The target is a bacterial YbjN domain-containing protein.

Target sequence: MAEREYSRELAEAIDNYLIENDWKISFDEDTGVFRFGLSIDGKLQQIRYVIVVGQQSYTCYAISPIGADKDDARMMKEMAEFTCRANYNLKLGNFELDMRDGEIRFKVHVDSTGMVPNRDIIDNSISCPAAMFERYGRAITGIVFNEEKAENAVAKCEEDL

Starting nanobody, numbered sequentially along the chain: QVQLVESGGGLVQPGGSLRLSCAASGSIYDFSVRGWYRQAPGKQRELVAHIYENGYGLYADSVKGRFTISRDNAKNTVYLQMNSLKPEDTAVYYCNELSWGPGSSLRDLFKRYDSWGQGTQVTVSS

Predicted structure:
Amino acid sequence: MAEREYSRELAEAIDNYLIENDWKISFDEDTGVFRFGLSIDGKLQQIRYVIVVGQQSYTCYAISPIGADKDDARMMKEMAEFTCRANYNLKLGNFELDMRDGEIRFKVHVDSTGMVPNRDIIDNSISCPAAMFERYGRAITGIVFNEEKAENAVAKCEEDL
Amino acid sequence: QVQLVESGGGLVQPGGSLRLSCAASGSIYDFSVRGWYRQAPGKQRELVAHIYENGYGLYADSVKGRFTISRDNAKNTVYLQMNSLKPEDTAVYYCNELSWGPGSSLRDLFKRYDSWGQGTQVTVSS
Repeated sequence: MAEREYSRELAEAIDNYLIENDWKISFDEDTGVFRFGLSIDGKLQQIRYVIVVGQQSYTCYAISPIGADKDDARMMKEMAEFTCRANYNLKLGNFELDMRDGEIRFKVHVDSTGMVPNRDIIDNSISCPAAMFERYGRAITGIVFNEEKAENAVAKCEEDL
Repeated sequence: QVQLVESGGGLVQPGGSLRLSCAASGSIYDFSVRGWYRQAPGKQRELVAHIYENGYGLYADSVKGRFTISRDNAKNTVYLQMNSLKPEDTAVYYCNELSWGPGSSLRDLFKRYDSWGQGTQVTVSS
């Protein structure tokens, strides 16, 4: 992994947040990347975080352990539709599907131009992806294991909103 | 890098049982999801079951209630117990592991890797 320029002050703020909340993390000082995992409720059971620190921003990625089979055209189409439907009303962050390999992730980008984000901003950028995978995870597993249609799978996840 | 070796396939009569094993060796960096796929002649490969490190299993509808996936973490081995076998279960069964490690680009900073076993034949015939 090549070296990257990133804000050490921003990385320290994120690191302090993670330590204060007892996260077990790996940090790559050459690239400014945090990696850690989280157990979540529901059928996905777990997600992985990758936080990429930039010079005036950071991006929090949460990665689903289950994605679409890239060689299954029906599943890829339903999973693409899942992302469109689930994303429609999201205020913070969004799901992304990598059409090359079927990976599903949730992305929160935090602009920190001119400031270091406070604890609550950092907390929201990490907790929101977990909440969204807890809400929508059964749609992902439904499409993969039960041949569910994305429209129905997402509608079930949103019944309590 | 993970190597996967399947065993336990064979010939069985309808209604019978088989237990498949998948032993893993080699290095993995993060959490993994292990599973079983199957492919019958002339058909597309299909997912049968997944299991997480904590033992939670997920199943395709076609096998739910008849197949049980389990794991022994001390032996790095995943099992598929197949009961009430039917002729349509005839296929080559493949063990799979999804694991994660460092990527090599800005887009792939945390990359998924697929590992596959060689396959084991299951034949269900009267």

Every structure and effect here comes from computer prediction, and no binding has been measured.

Problem: Binder L58, in CDR2, rests against target K43 and F145, and L106, in CDR3, against target R4. What does L58F/L106D do?

Solution: Predicted affinity falls sharply, and the binder has no reliable placement. Phenylalanine may crowd its site, or aspartate may be a poor substitute for a nonpolar contact. The starting nanobody remains the parent sequence.

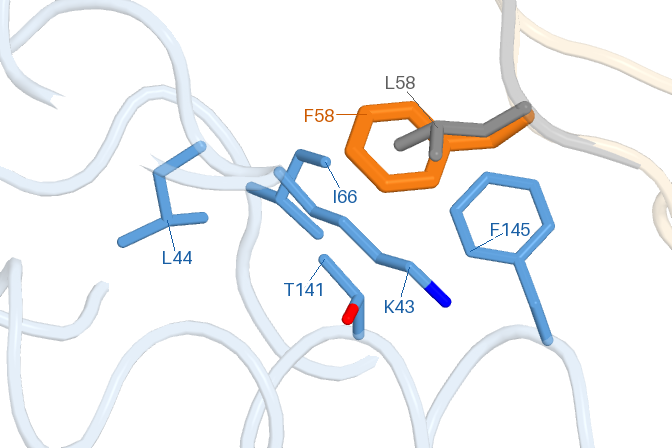
L58F overlaid on the parent pose near target K43 and F145, with the old side chain gray, the new one orange and target residues blue. The close-ups each come from a single predicted structure, whose polar contacts are dashed; only those that persist from model to model count as bonds in the text.

Problem: Binder F31, in CDR1, contacts target Q46, R48 and P65, while Y56, in CDR2, lies along target K43 and Q45. How does F31L/Y56G fare?

Solution: It is predicted to weaken binding greatly, leaving the pose uncertain. Both edits remove an aromatic ring from the interface, and either loss could be responsible.

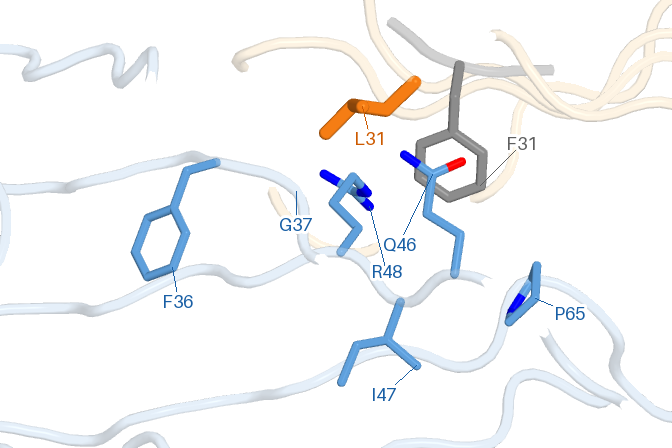
F31L beside target Q46, R48 and P65.

Problem: Binder V33, in CDR1, grazes target Q46 and P65, and R107, in CDR3, sits near the like charge of target R100. What follows from V33E/R107T?

Solution: The pair is expected to hurt badly, and no dependable complex emerges. Any relief from charge repulsion may be outweighed by placing glutamate against the target's nonpolar P65.

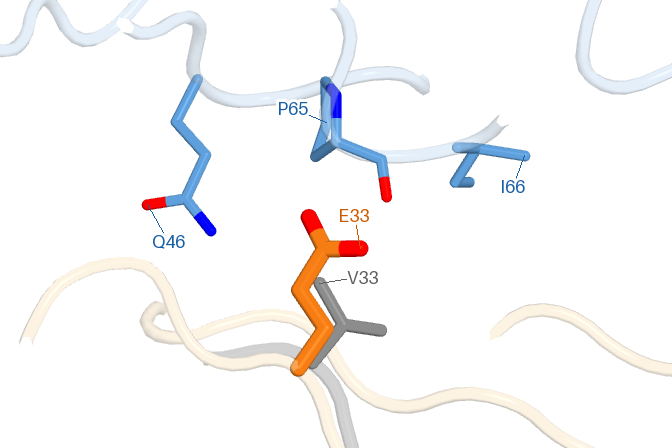
V33E overlaid on the parent pose near target Q46, P65 and I66.

Problem: Binder L109, in CDR3, touches target M1 and V52 and hydrogen-bonds through its backbone to target R35. Binder D30, S32 and Y59 only skim the target. What about D30P/S32A/Y59N/L109F?

Solution: Predicted affinity is about unchanged, so the parent sequence stays. Binder F109 keeps the backbone bond and meets target R4, V33 and V52, while binder Q44 loses a hydrogen bond to target D71. The other edited positions remain peripheral, which probably explains their tolerance.

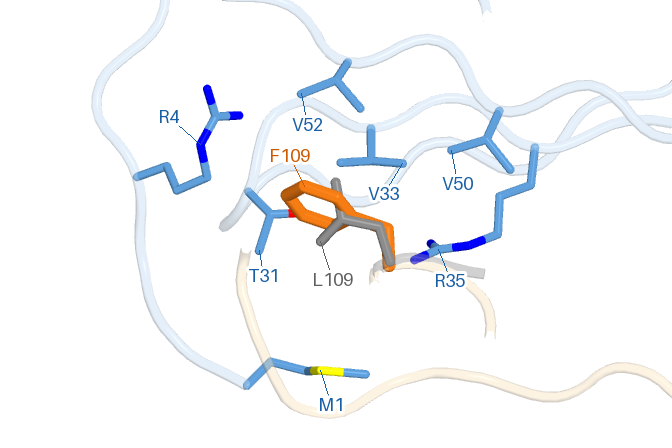
L109F among target R4, V33, R35 and V52.

Problem: Binder Y52, in CDR2, hydrogen-bonds to the backbone of target K43 and L44 and covers target L44, Q45, Q46 and P65. Binder G103, in CDR3, brushes target M1. What is the effect of Y52I/G103L?

Solution: This design is expected to reduce affinity substantially. Binder L103 reaches target R35, but I52 retains only target Q46. A branched side chain probably cannot span the loop surface that the ring covers.

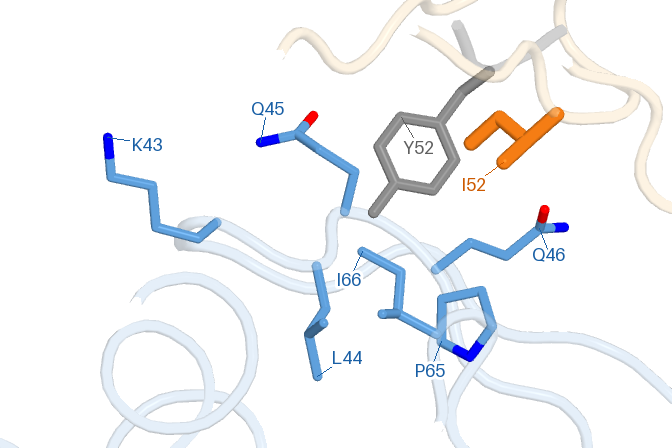
Y52I beside target K43 to Q46 and P65.

Problem: Binder F110, in CDR3, lies against target R35, R48, V50 and I63. Binder S104 grazes target M1, and I28 and G101 make no lasting contact. How does I28T/G101A/S104D/F110Y compare?

Solution: Predicted affinity rises, and this design becomes the parent sequence. Binder Y110 stays on target V50 and I63, D104 still grazes target M1, and T28 and A101 remain uninvolved. A hydroxyl may suit a nonpolar patch bordered by arginines, but the contacts do not explain the gain or single out an edit.

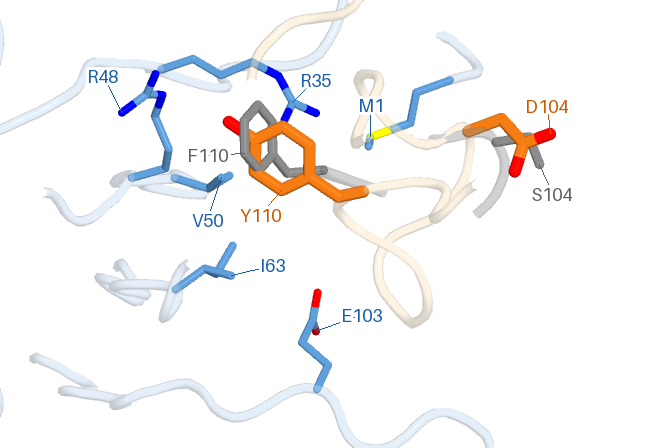
F110Y and S104D with target M1, R35, R48, V50 and I63.

Problem: In CDR2, binder N54 hydrogen-bonds to target Q45, and Y56 contacts target K43 and Q45. In CDR3, L109 now rests on target V50 and Y61, and R112 bonds to the backbone of target D101. What does N54I/Y56F/L109K/R112P do?

Solution: It is predicted to weaken binding severely, with no trustworthy pose. Isoleucine and proline cannot make the old side-chain hydrogen bonds, and lysine brings charge to a nonpolar site, so several causes are plausible.

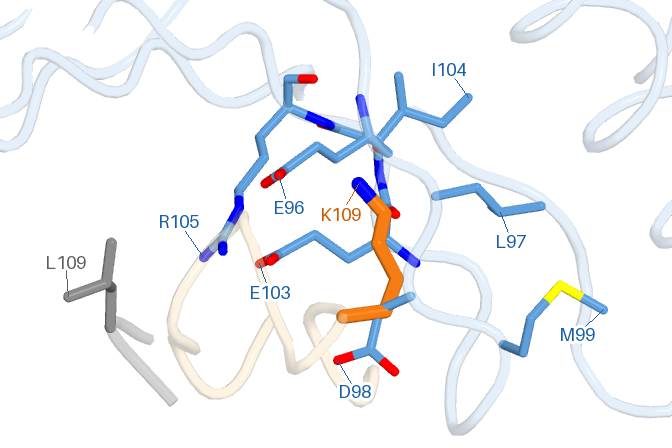
L109K overlaid on the parent pose, with target E96 to M99 and E103 to R105.

Problem: Binder Y52 now bonds to the backbone of target K43 and covers target L44, Q45, P65 and I66. Binder Y59, G103 and D104 touch the target only lightly. What comes of Y52L/Y59D/G103S/D104G?

Solution: Predicted affinity falls steeply. Binder L52 holds only target P65, and L109 loses its backbone bond to target R35. The missing ring is again a likely cause, though exchanging glycines could also reshape CDR3.

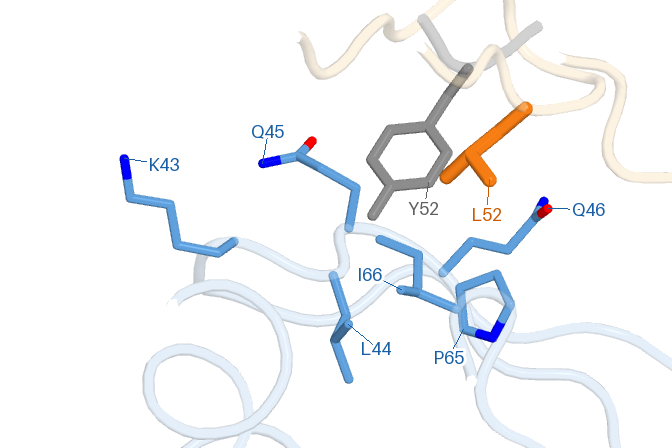
Y52L near target L44, Q45, P65 and I66.

Problem: Binder Y56 lies along target K43 and Q45, and L109 contacts target R35, V50 and Y61. How does Y56L/L109F fare?

Solution: The edits are expected to hurt considerably. Binder L56 scarcely reaches target Q45, F109 shifts to target R4 and V52, and Y52 loses its hold on target K43 and L44. Since an earlier design tolerates L109F, suspicion falls on Y56L, which may unsettle CDR2.

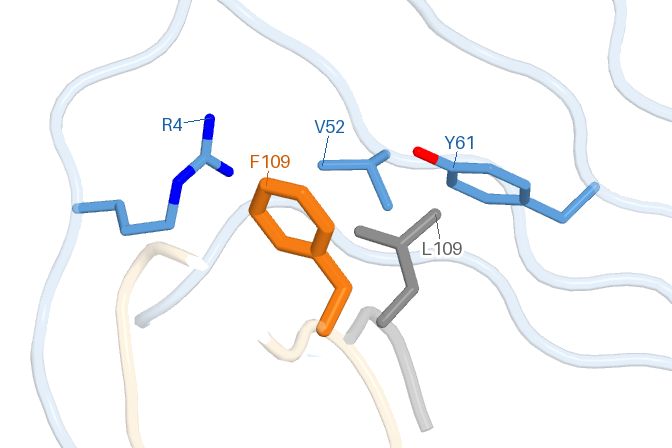
L109F near target R4, V52 and Y61, with the parent binder overlaid on the new pose.

Problem: Binder Y56 contacts target K43 and Q45, whereas Y59 just brushes target F145 and N146. What happens with Y56H/Y59N?

Solution: A large fall in affinity is predicted, and the binder finds no convincing position. Y59N is tolerated earlier, so histidine is the likelier cause. Its smaller, more polar ring may cover the target's long side chains poorly.

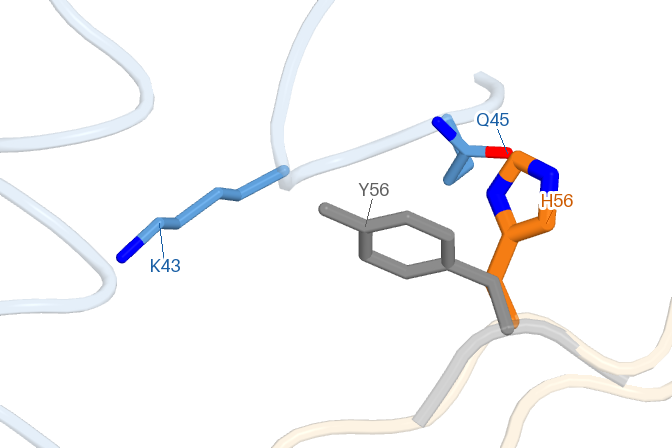
Y56H overlaid on the parent pose beside target K43 and Q45.

Problem: Binder Y52 covers the target loops around Q45 and P65, and N54 bonds to target Q45. In CDR3, P102 touches target R35, and Y110 target V50 and I63. What does Y52L/N54Q/P102D/Y110D do?

Solution: It is expected to reduce affinity markedly. Binder L52 keeps target Q45 and I66, and Q54 bonds to target S39 instead. Both aspartates form salt bridges with target R35, and D110 also pairs with target R48 but approaches the like-charged target E103. The bridges apparently cannot compensate for the lost aromatic packing.

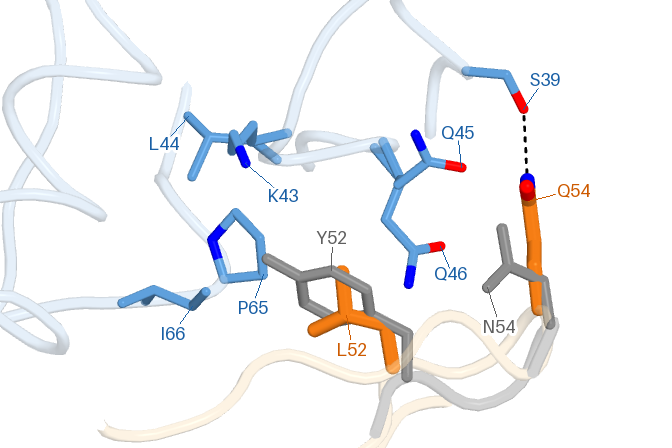
Y52L and N54Q with target S39, Q45, P65 and I66.

Problem: Binder V33 now rests on target P65, G103 and D104 graze target M1, and R107 lies near target R100. What about V33L/G103P/D104I/R107S?

Solution: This design is predicted to weaken binding. Binder P103 settles against target M1 and R35, but L33 only skims target P65 and I66, while I104 and S107 make no stable contact. Leucine may fit less snugly than valine, or proline may constrain CDR3 unfavorably.

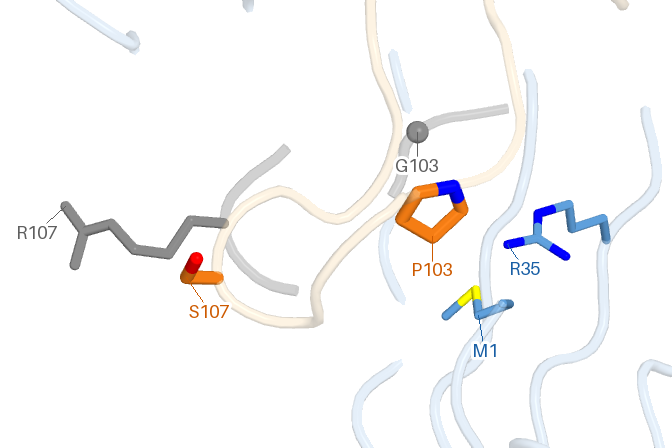
G103P and R107S with target M1 and R35.

Problem: Binder Y52 spans target L44, Q45, P65 and I66, D104 brushes target M1, and L109 and Y110 flank target V50. What follows from Y52R/D104N/L109F/Y110F?

Solution: Predicted affinity drops a long way, and the pose is unresolved. The most drastic edit puts a flexible positive side chain on a largely nonpolar patch near target K43, making Y52R a reasonable suspect.

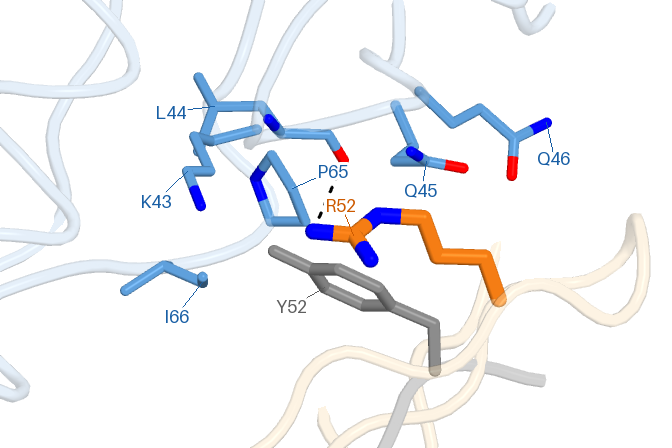
Y52R near target K43, L44, P65 and I66.

Problem: With binder Y56 against target K43 and Q45, and Y59 at the fringe near target F145, how does Y56T/Y59N compare?

Solution: It is expected to hurt greatly, yielding no reliable complex. Threonine retains a hydroxyl but probably lacks the reach and flat face of tyrosine.

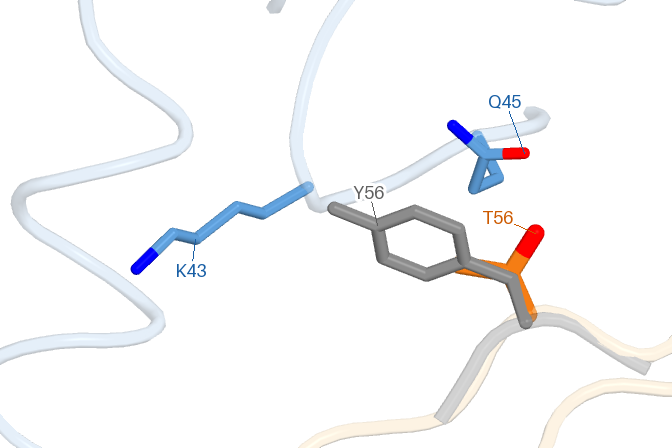
Y56T overlaid on the parent pose beside target K43 and Q45.

Problem: Binder D30 grazes target R48, V33 meets target P65, Y56 meets target K43 and Q45, and Y110 meets target V50 and I63. What does D30L/V33I/Y56Q/Y110F do?

Solution: Binding is predicted to weaken sharply, and the placement is uncertain. V33I and Y110F are conservative edits, so the pattern points toward losing Y56, although D30L may contribute.

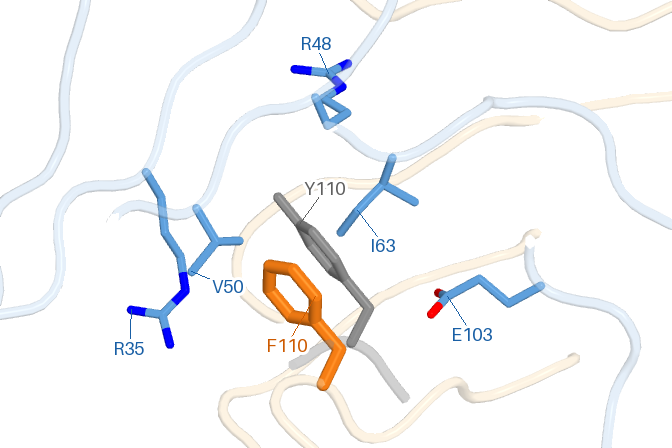
Y110F among target R35, R48, V50 and I63.

Problem: Binder V33 touches target P65, and Y110 target V50 and I63, while A101 and D104 have little or no contact. What is the effect of V33I/A101G/D104V/Y110F?

Solution: Predicted affinity holds roughly level, and the parent sequence is kept. Binder I33 stays on target P65 and F110 adds target Y61, but L109 loses its backbone bond to target R35. Gains and losses may cancel, and the hydroxyl at position 110 appears dispensable.

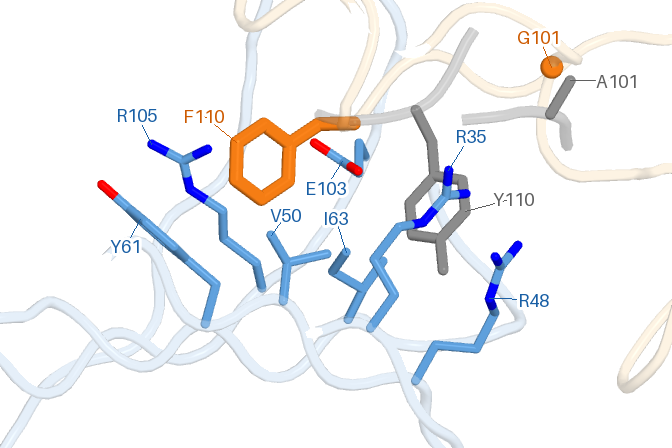
Y110F and A101G with target R35, V50, Y61 and I63.

Problem: Binder V33 rests on target P65, and Y52 covers target L44, Q45, P65 and I66 while bonding to the backbone of target K43. How does V33I/Y52F fare?

Solution: The pair is expected to enhance affinity and is carried forward. Binder F52 gives up the hydrogen bond but keeps the packing and adds target Q46. Binder I33 stays on target P65, which W100 now touches too. The ring seems to matter more than its hydroxyl, though neither edit is tested alone.

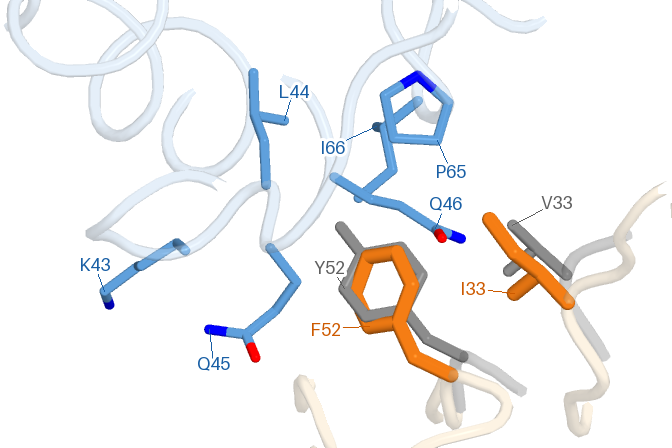
Y52F and V33I with target L44, Q45, Q46, P65 and I66.

The best design overall carries I28T/V33I/Y52F/G101A/S104D/F110Y. It is predicted to bind much more strongly than the starting nanobody, with moderate confidence in the modelled interface.

Final sequence: QVQLVESGGGLVQPGGSLRLSCAASGSTYDFSIRGWYRQAPGKQRELVAHIFENGYGLYADSVKGRFTISRDNAKNTVYLQMNSLKPEDTAVYYCNELSWAPGDSLRDLYKRYDSWGQGTQVTVSS

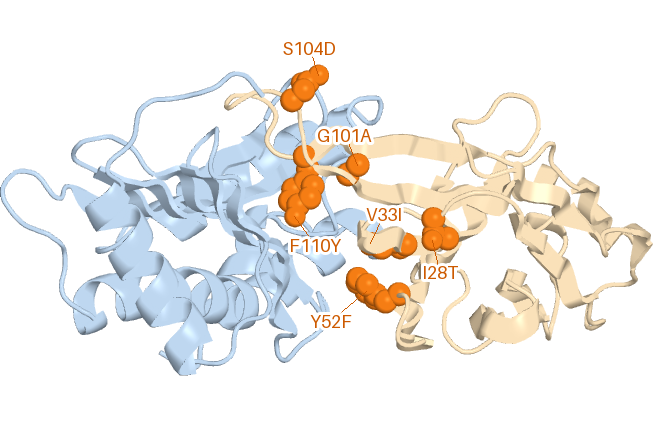
The final complex, with the target pale blue, the binder pale orange and side chains that differ from the start as orange spheres.

The predictions favor an aromatic ring at binder position 52, covering target L44 to Q46, P65 and I66, with valine or isoleucine at 33 against target P65. They favor tyrosine at 56, along target K43 and Q45: every design replacing it fares far worse, although each carries other edits too. In CDR3, they favor nonpolar L109 and either tyrosine or phenylalanine at 110, over target V50, Y61 and I63.

Supporting contacts in the final model include binder F31 on target R48, N54 bonded to target Q45, and L47, H50 and L58 around target F145. Binder D108 forms a salt bridge with target R100, while positions 59 and 104 appear more forgiving. The predictions argue against aliphatic replacements for the CDR2 rings, and against charges at 33, 52, 109 or 110, even where new salt bridges can form.